# Mutating a minibinder against a DUF6504 family protein

The target was a DUF6504 family protein from Rhodobacterales.

Target sequence: MPRPLLLWRPEPVTAPDTPRPPRTFRWRGRDWQASAQTGPERIAPEWWLDDPDWRSGPRDYWRVDTDRGERLWLFYAHGGATSSGWFCQGSFA

Starting binder: NFNLSPDQLKMNKIRMETMKDAFKEAEKAKKEAKGKSLKEKKKIVKKLMKVFKKVAKKIYKEYPKYSDLLYAVPMYFNDYKKMILNQ

Computed backbone of the complex, before any changes:
Amino acid sequence: MPRPLLLWRPEPVTAPDTPRPPRTFRWRGRDWQASAQTGPERIAPEWWLDDPDWRSGPRDYWRVDTDRGERLWLFYAHGGATSSGWFCQGSFA
Amino acid sequence: NFNLSPDQLKMNKIRMETMKDAFKEAEKAKKEAKGKSLKEKKKIVKKLMKVFKKVAKKIYKEYPKYSDLLYAVPMYFNDYKKMILNQ
Repeated sequence: MPRPLLLWRPEPVTAPDTPRPPRTFRWRGRDWQASAQTGPERIAPEWWLDDPDWRSGPRDYWRVDTDRGERLWLFYAHGGATSSGWFCQGSFA
Repeated sequence: NFNLSPDQLKMNKIRMETMKDAFKEAEKAKKEAKGKSLKEKKKIVKKLMKVFKKVAKKIYKEYPKYSDLLYAVPMYFNDYKKMILNQ
């Protein structure tokens, strides 16, 4: 059974605008340190469609273990419908 | 511990409800694949992928305001795919 994921709407993360996951980042007014990073997992929500013309822009998801004991679901957005950059969308139990 | 708004709590409840049967099918697929060849495991994974695609289609049609869930569906499928192929 995969670990439960607690989701929220994407929240911006302050980090360098590059696809490499940050070792340090600022989120929800706090500084965070990554102890482990697993990814990337590139996801487009349209993978369930048989029509290739519909695209929302790719997200590179990373599972990030932090020094605070949280395991966060971060992603890098490559631009398109949203600004490029890093976002946090949830946590794993 | 993260505080969620009522809308975010609803989103996670929708995820649990819409994915419940797909998780049951995925656990059955994992048990069925035990001891099988890689070729047979890939066939089981393809069948399971269709189950998860139906969940994504349901979310898109019935819960368009919770479209962020559409990123979680393939994430869970890929976890099950890795478990099945690596056992």

All structures and binding outcomes here were predicted by computer, and none was measured in an experiment.

## The tryptophan loop and the strands facing helix 3

We began with Lys30Leu in the binder's helix 1 and Lys53Tyr in helix 2, a pair predicted to be neutral. Position 30 lay at the fringe of the interface. Lys53 had rested against the target's Trp47 and Trp48, while tyrosine kept only Trp47. The starting design remained the reference, the best design so far, on which each mutant was built and against which it was judged.

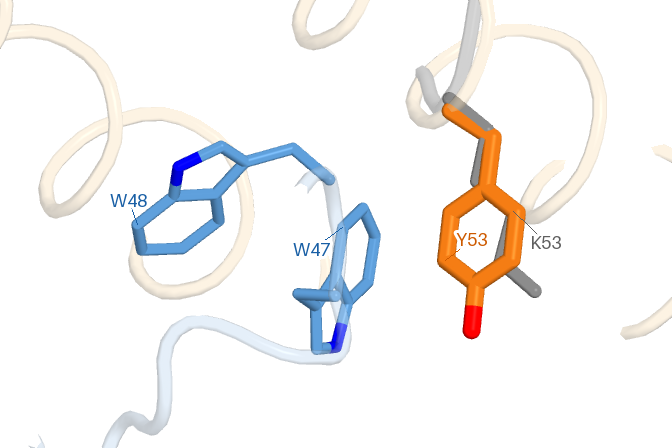
Lys53Tyr beside target Trp47 and Trp48, with the old side chain gray, the new one orange and target residues blue. Each close-up shows one of several predicted models, with close polar atoms joined by dashes; the discussion ignores those that don't recur across predictions.

Next came Lys65Asn, in the loop before helix 3, and Met75Asp, within that helix. Computed binding held steady. Residue 65 bonded to target Arg9 through its backbone, which asparagine could do too. Asp75 gave up methionine's packing on target Leu5 and Phe92 and approached the like-charged Glu41, but a salt bridge to Arg63 may have compensated.

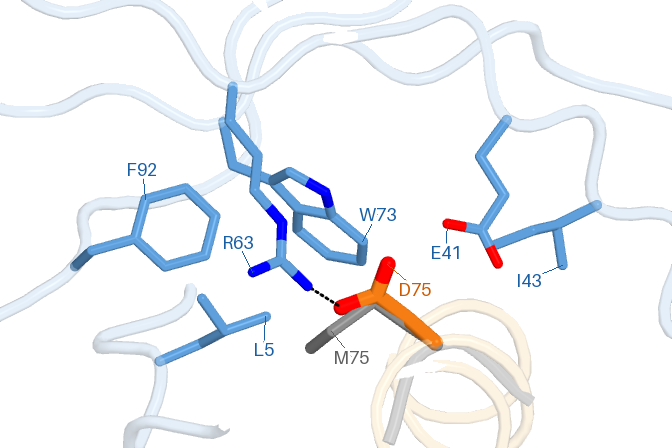
Met75Asp among target Leu5, Glu41, Arg63, Trp73 and Phe92.

With Ala56Pro in helix 2 and Ala72Arg in helix 3, computed binding fell steeply. Arg72 reached the target's Pro4, Leu7, Trp73 and Arg3 backbone, yet binder Lys53, Lys57 and Tyr60 all lost target Trp48. Proline may have distorted helix 2, or arginine may have crowded a small space.

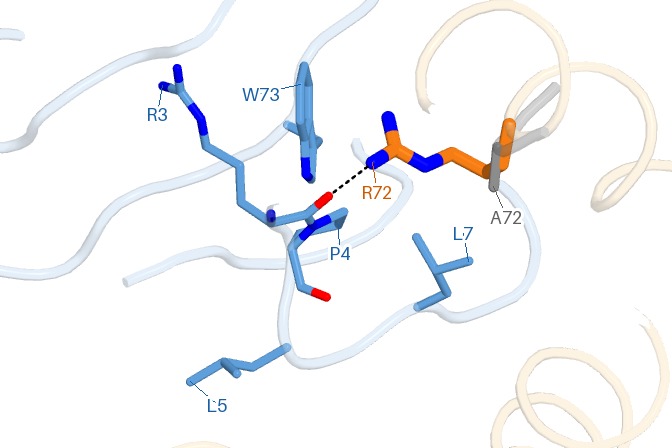
Ala72Arg with target Arg3, Pro4, Leu5, Leu7 and Trp73.

Phe52Leu in helix 2, with Leu69Ile and Tyr71Phe in helix 3, ranked about level with the reference. Residue 52 still only grazed target Trp47, and Ile69 settled against target Leu7. Phe71 lost the hydrogen bond to target Arg59 but still lay against Ile43, Arg59 and Tyr61, suggesting that the hydroxyl was dispensable.

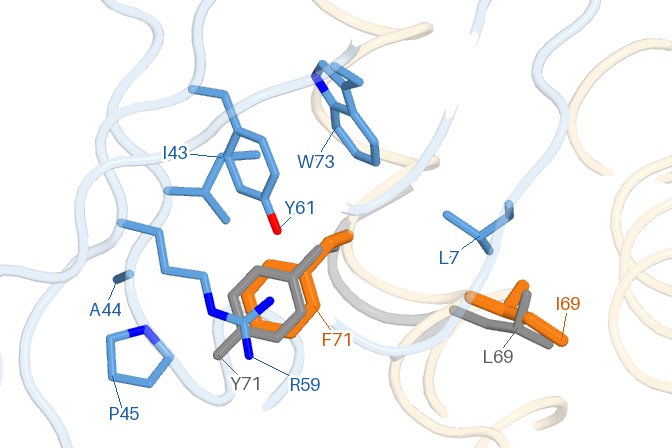
Tyr71Phe and Leu69Ile near target Leu7, Ile43, Arg59 and Tyr61.

## The polar positions along helix 3

Arg15Pro in helix 1 and Asp68Glu in helix 3 together outperformed the reference in silico, and both were carried forward. The longer Glu68 kept the salt bridge to target Arg59 and the hydrogen bond to Gln89, but lost the bridge to Arg9. Pro15 gave up a hydrogen bond to the backbone of target Leu5. These losses did not explain the gain.

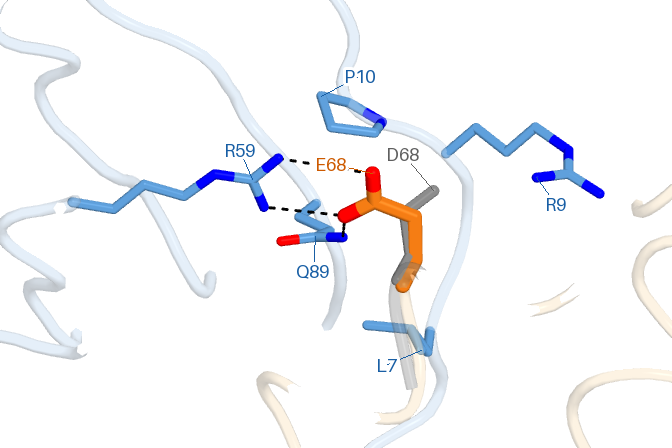
Asp68Glu with target Arg9, Pro10, Arg59 and Gln89.

Adding Lys30Ile and Pro74Arg was predicted to be beneficial, making this mutant the new reference. Ile30 had no lasting contact, and Arg74 lay against target Ile43 and Trp47, as proline had. Nearby, binder Met49 gained contact with that tryptophan. Proline lacks the backbone hydrogen that helices use for bonding, so replacing it may have steadied helix 3, though neither mutation was tested alone.

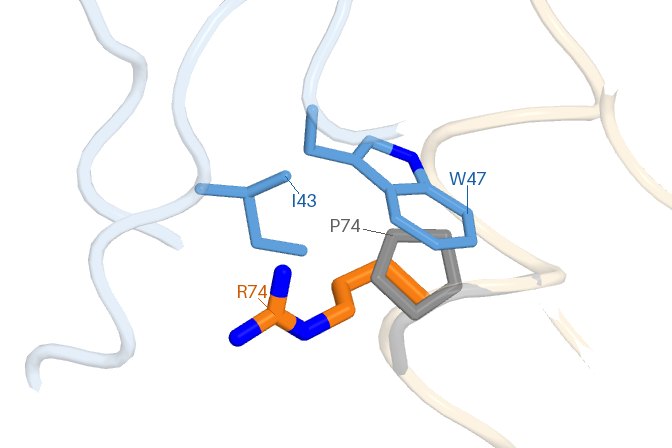
Pro74Arg beside target Ile43 and Trp47.

Farther along helix 3, Asp79Arg with Met83Pro ranked worse. Reversing the charge at 79 removed a salt bridge to target Arg63, and binder Met75 slipped off the target's Arg63 and Phe92. Met83 had hardly touched the target, but proline there may have frayed the helix end.

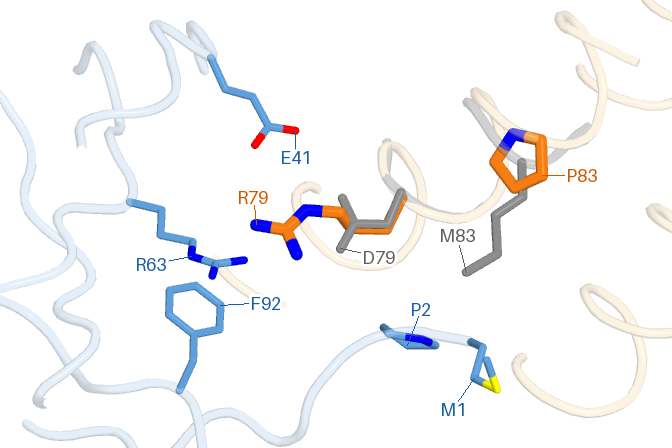
Asp79Arg and Met83Pro near target Pro2, Glu41, Arg63 and Phe92.

## The amino termini of the two chains

In helix 1, Gln8Val, Leu9Lys and Pro15Leu raised computed binding, and all three entered the reference. Val8 leaned on target Trp8 as glutamine had, while positions 9 and 15 made no stable contact before or after. The contacts offered no explanation. Relief from a helical proline, or a more polar surface at 9, may have helped.

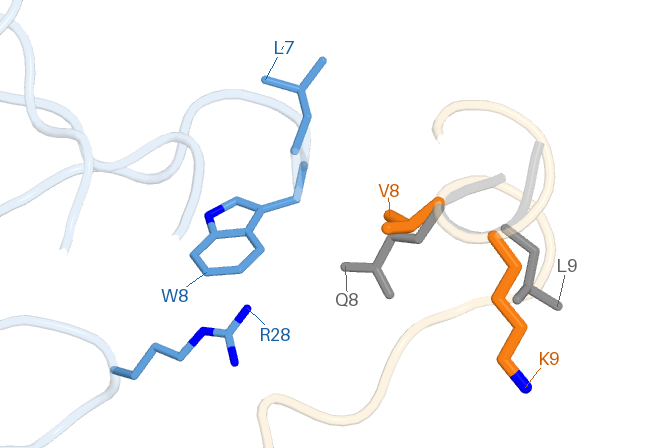
Gln8Val and Leu9Lys with target Leu7, Trp8 and Arg28.

Phe2Met, in the binder's opening loop, and Ala72Gly left the ranking essentially unchanged. Methionine, also hydrophobic, preserved contact with target Trp8, Trp27 and Glu70, though not Ser91. Gly72, like alanine, only brushed the target.

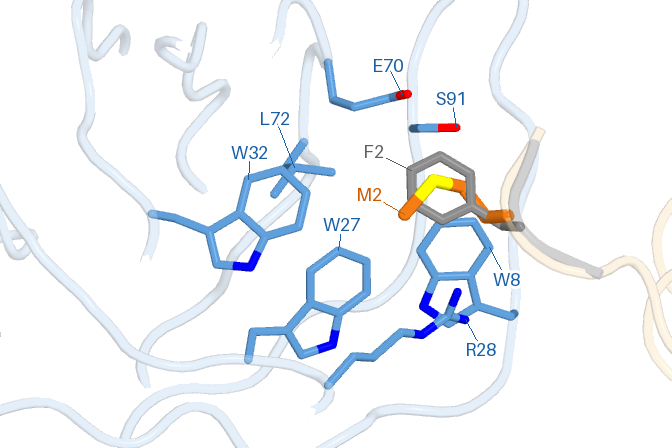
Phe2Met among target Trp8, Trp27, Glu70 and Ser91.

Phe2Val, paired with Glu27Gln in helix 1, was predicted to be neutral. Valine left the patch that phenylalanine had covered, but binder Asn3 engaged target Leu6, Trp8 and Arg28, perhaps making up the difference. Gln27 traded a hydrogen bond to the backbone of target Met1 for simple packing.

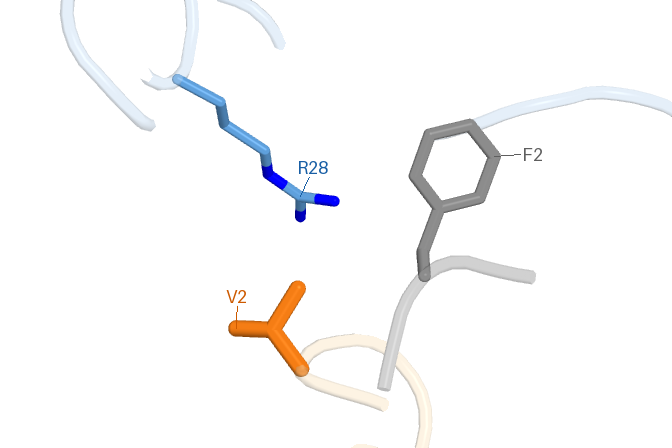
Phe2Val near target Arg28, with the old binder overlaid on the new pose.

The mutant carrying Lys57Gln in helix 2 and Tyr80Gln in helix 3 underperformed in silico. Lys57 had lain against target Trp48 and Tyr80 against target Pro2, and the glutamines scarcely reached either. Binder Tyr60 also shifted from target Trp48 to Leu49. Poorer nonpolar cover at either site could have been responsible.

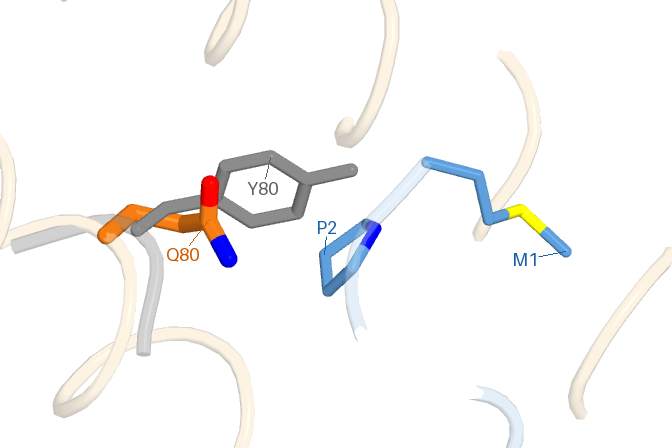
Tyr80Gln beside target Met1 and Pro2.

## Around the target's arginines and the interface rim

Asp7Glu in helix 1 and Leu70Ile in helix 3 made no real difference to computed binding. Both conserved the chemistry. Glu7 retained the salt bridge to target Arg9, and Ile70 kept its backbone hydrogen bond to target Trp47 while its packing moved there from Trp48.

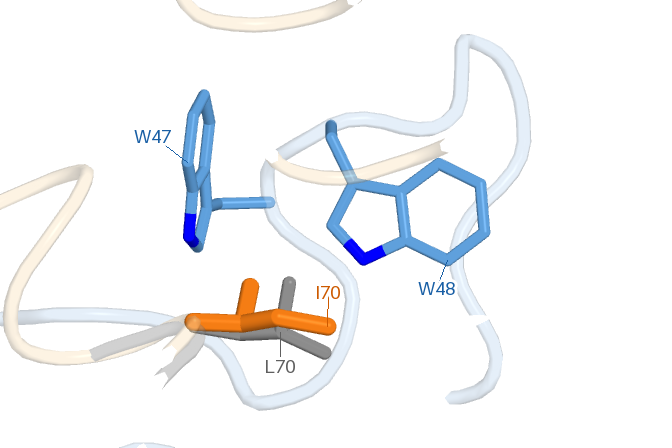
Leu70Ile with target Trp47 and Trp48.

Glu68Met and Arg74Ala were together predicted to be deleterious. Uncharged methionine could not reproduce the salt bridge to target Arg59, and the hydrogen bond to Gln89 went too, as did binder Lys65's bond to target Arg9. Ala74 still touched target Ile43 and Trp47, although binder Met49 lost the latter. The missing acid was a plausible cause, but was not isolated.

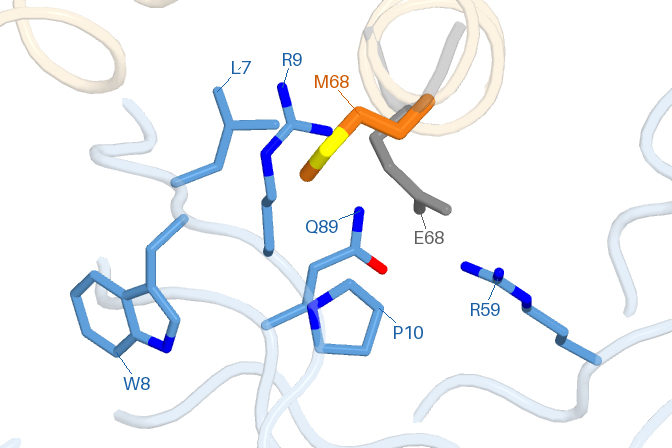
Glu68Met among target Arg9, Pro10, Arg59 and Gln89.

Back in the opening loop, Phe2Asp and Leu4Asp ranked about the same as the reference. Both hydrophobic side chains' contacts vanished, including those with target Trp8 and Leu6. Once again binder Asn3 stepped in, suggesting an adaptable tail.

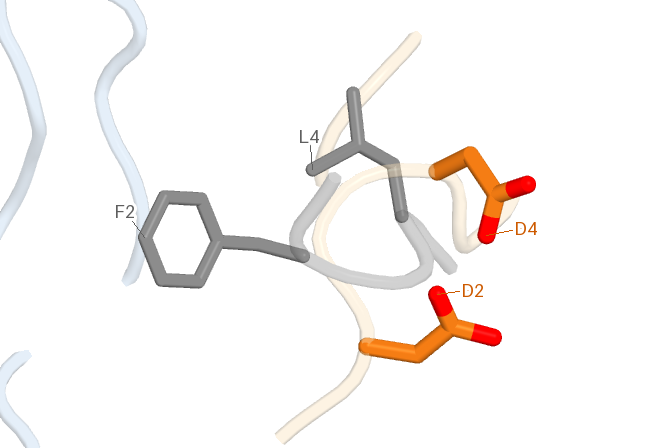
Phe2Asp and Leu4Asp, with the old binder overlaid on the new pose and no target residue near enough to draw.

Phe23Arg in helix 1 with Asp79Gln matched the reference in silico. Residue 23 lost target Met1, which binder Met83 picked up. Gln79 stayed against target Pro2 and Arg63 without a salt bridge. So that bridge seemed optional, and the earlier decline with Arg79 more likely reflected its positive charge, its bulk or the accompanying proline.

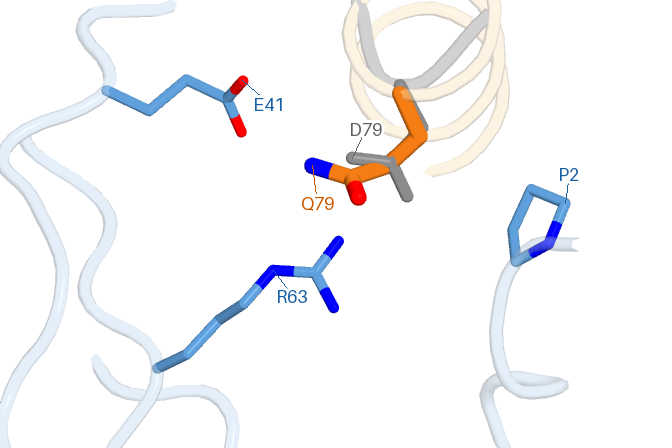
Asp79Gln beside target Pro2, Glu41 and Arg63.

## The central strands and their neighbours

Leu70Met, Tyr71Ala and Met75Phe, all in helix 3, ranked far worse. Met70 preserved leucine's contacts, and Phe75 kept those of methionine except target Phe92. Ala71, however, lost target Ile43, Pro45 and Arg59, retaining only Tyr61. The missing ring was the likeliest cause, although a rigid phenylalanine at 75 may have contributed.

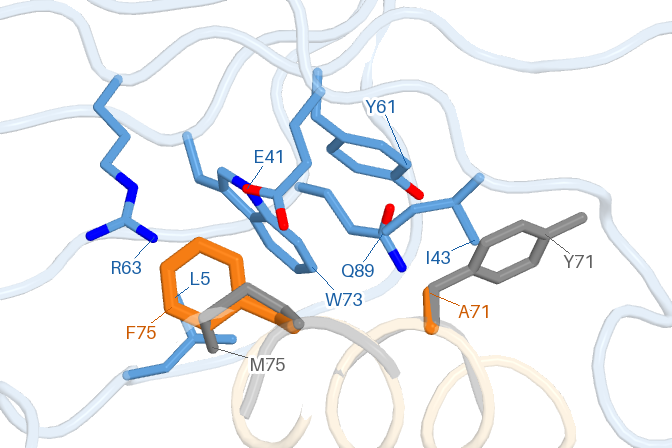
Met75Phe and Tyr71Ala among target Leu5, Ile43, Tyr61, Arg63 and Trp73.

Asn12Met in helix 1 with Met75Gly was predicted to be strongly deleterious. The complex could not be modelled reliably, so the new contacts were unknown. Asn12 had hydrogen-bonded to the backbone of target Leu7, which a methionine side chain cannot do in the same way. Met75 had covered target Leu5, Arg63, Trp73 and Phe92. Unlike the aspartate tolerated earlier, glycine offered no side chain in exchange and may have loosened the helix.

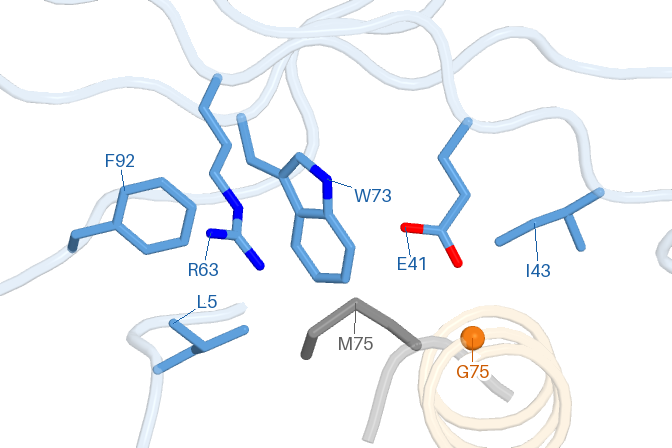
Met75Gly with target Leu5, Arg63, Trp73 and Phe92.

With Lys57Phe, Tyr71Asp and Arg74His, computed binding went down. Phe57 and His74 kept their predecessors' partners. Asp71 abandoned the ring's packing and bonded to target Arg59 and Gln89, while binder Glu68 lost both and turned to target Arg9. The new acid apparently just took over bonds the binder already had.

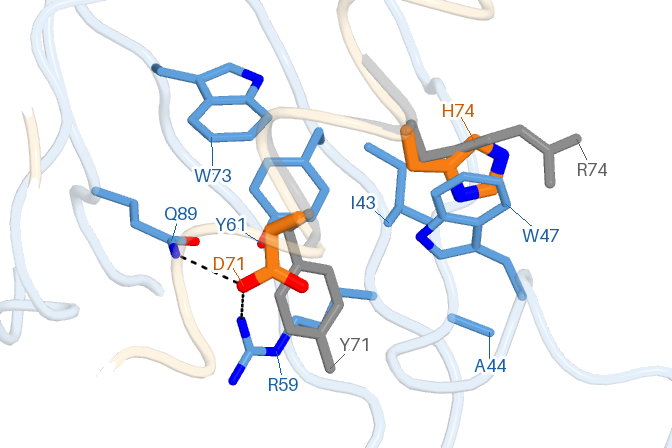
Tyr71Asp and Arg74His near target Ile43, Trp47, Arg59 and Gln89.

Asp7Gln with Glu68Lys underperformed the reference in silico. The salt bridges to target Arg9 and Arg59 both disappeared, along with the hydrogen bond to Gln89. Lys68 lay against target Arg9 and Pro10, placing a positive charge where the arginines probably favored a negative one.

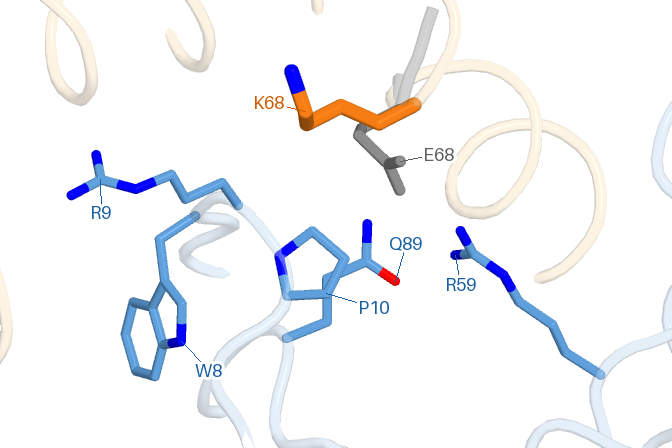
Glu68Lys among target Arg9, Pro10, Arg59 and Gln89.

## The whole interface

The best design carried Gln8Val, Leu9Lys, Arg15Leu, Lys30Ile, Asp68Glu and Pro74Arg. It ranked far better than the start, and its interface was predicted with confidence.

Final binder: NFNLSPDVKKMNKILMETMKDAFKEAEKAIKEAKGKSLKEKKKIVKKLMKVFKKVAKKIYKEYPKYSELLYAVRMYFNDYKKMILNQ

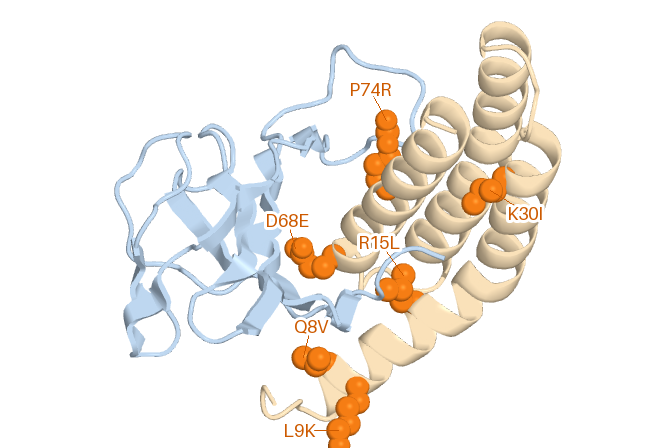
The final complex, with the target pale blue, the binder pale orange and side chains that differ from the start as orange spheres.

So what did this target want? Mutations always came in groups, so each lesson remained an inference. The predictions favored an interface carried by binder helix 3, with an acid at 68 facing target Arg59 and Gln89, and an aromatic ring at 71 over target Ile43 and Tyr61. They favored arginine at 74, and methionine at 75 near target Arg63 and Trp73, though aspartate was tolerated there.

Around that core, the better-ranked binders kept an acid at 7 for target Arg9, Asn12 for the target's Leu7 backbone, Ala56 and Lys57 against target Trp48, and Tyr80 on target Pro2. Binder positions 2 and 4 were forgiving. The predictions generally disfavored designs with prolines in the helices, positive charge at 68, 72 or 79, or the side chain at 71 or 75 cut back to almost nothing.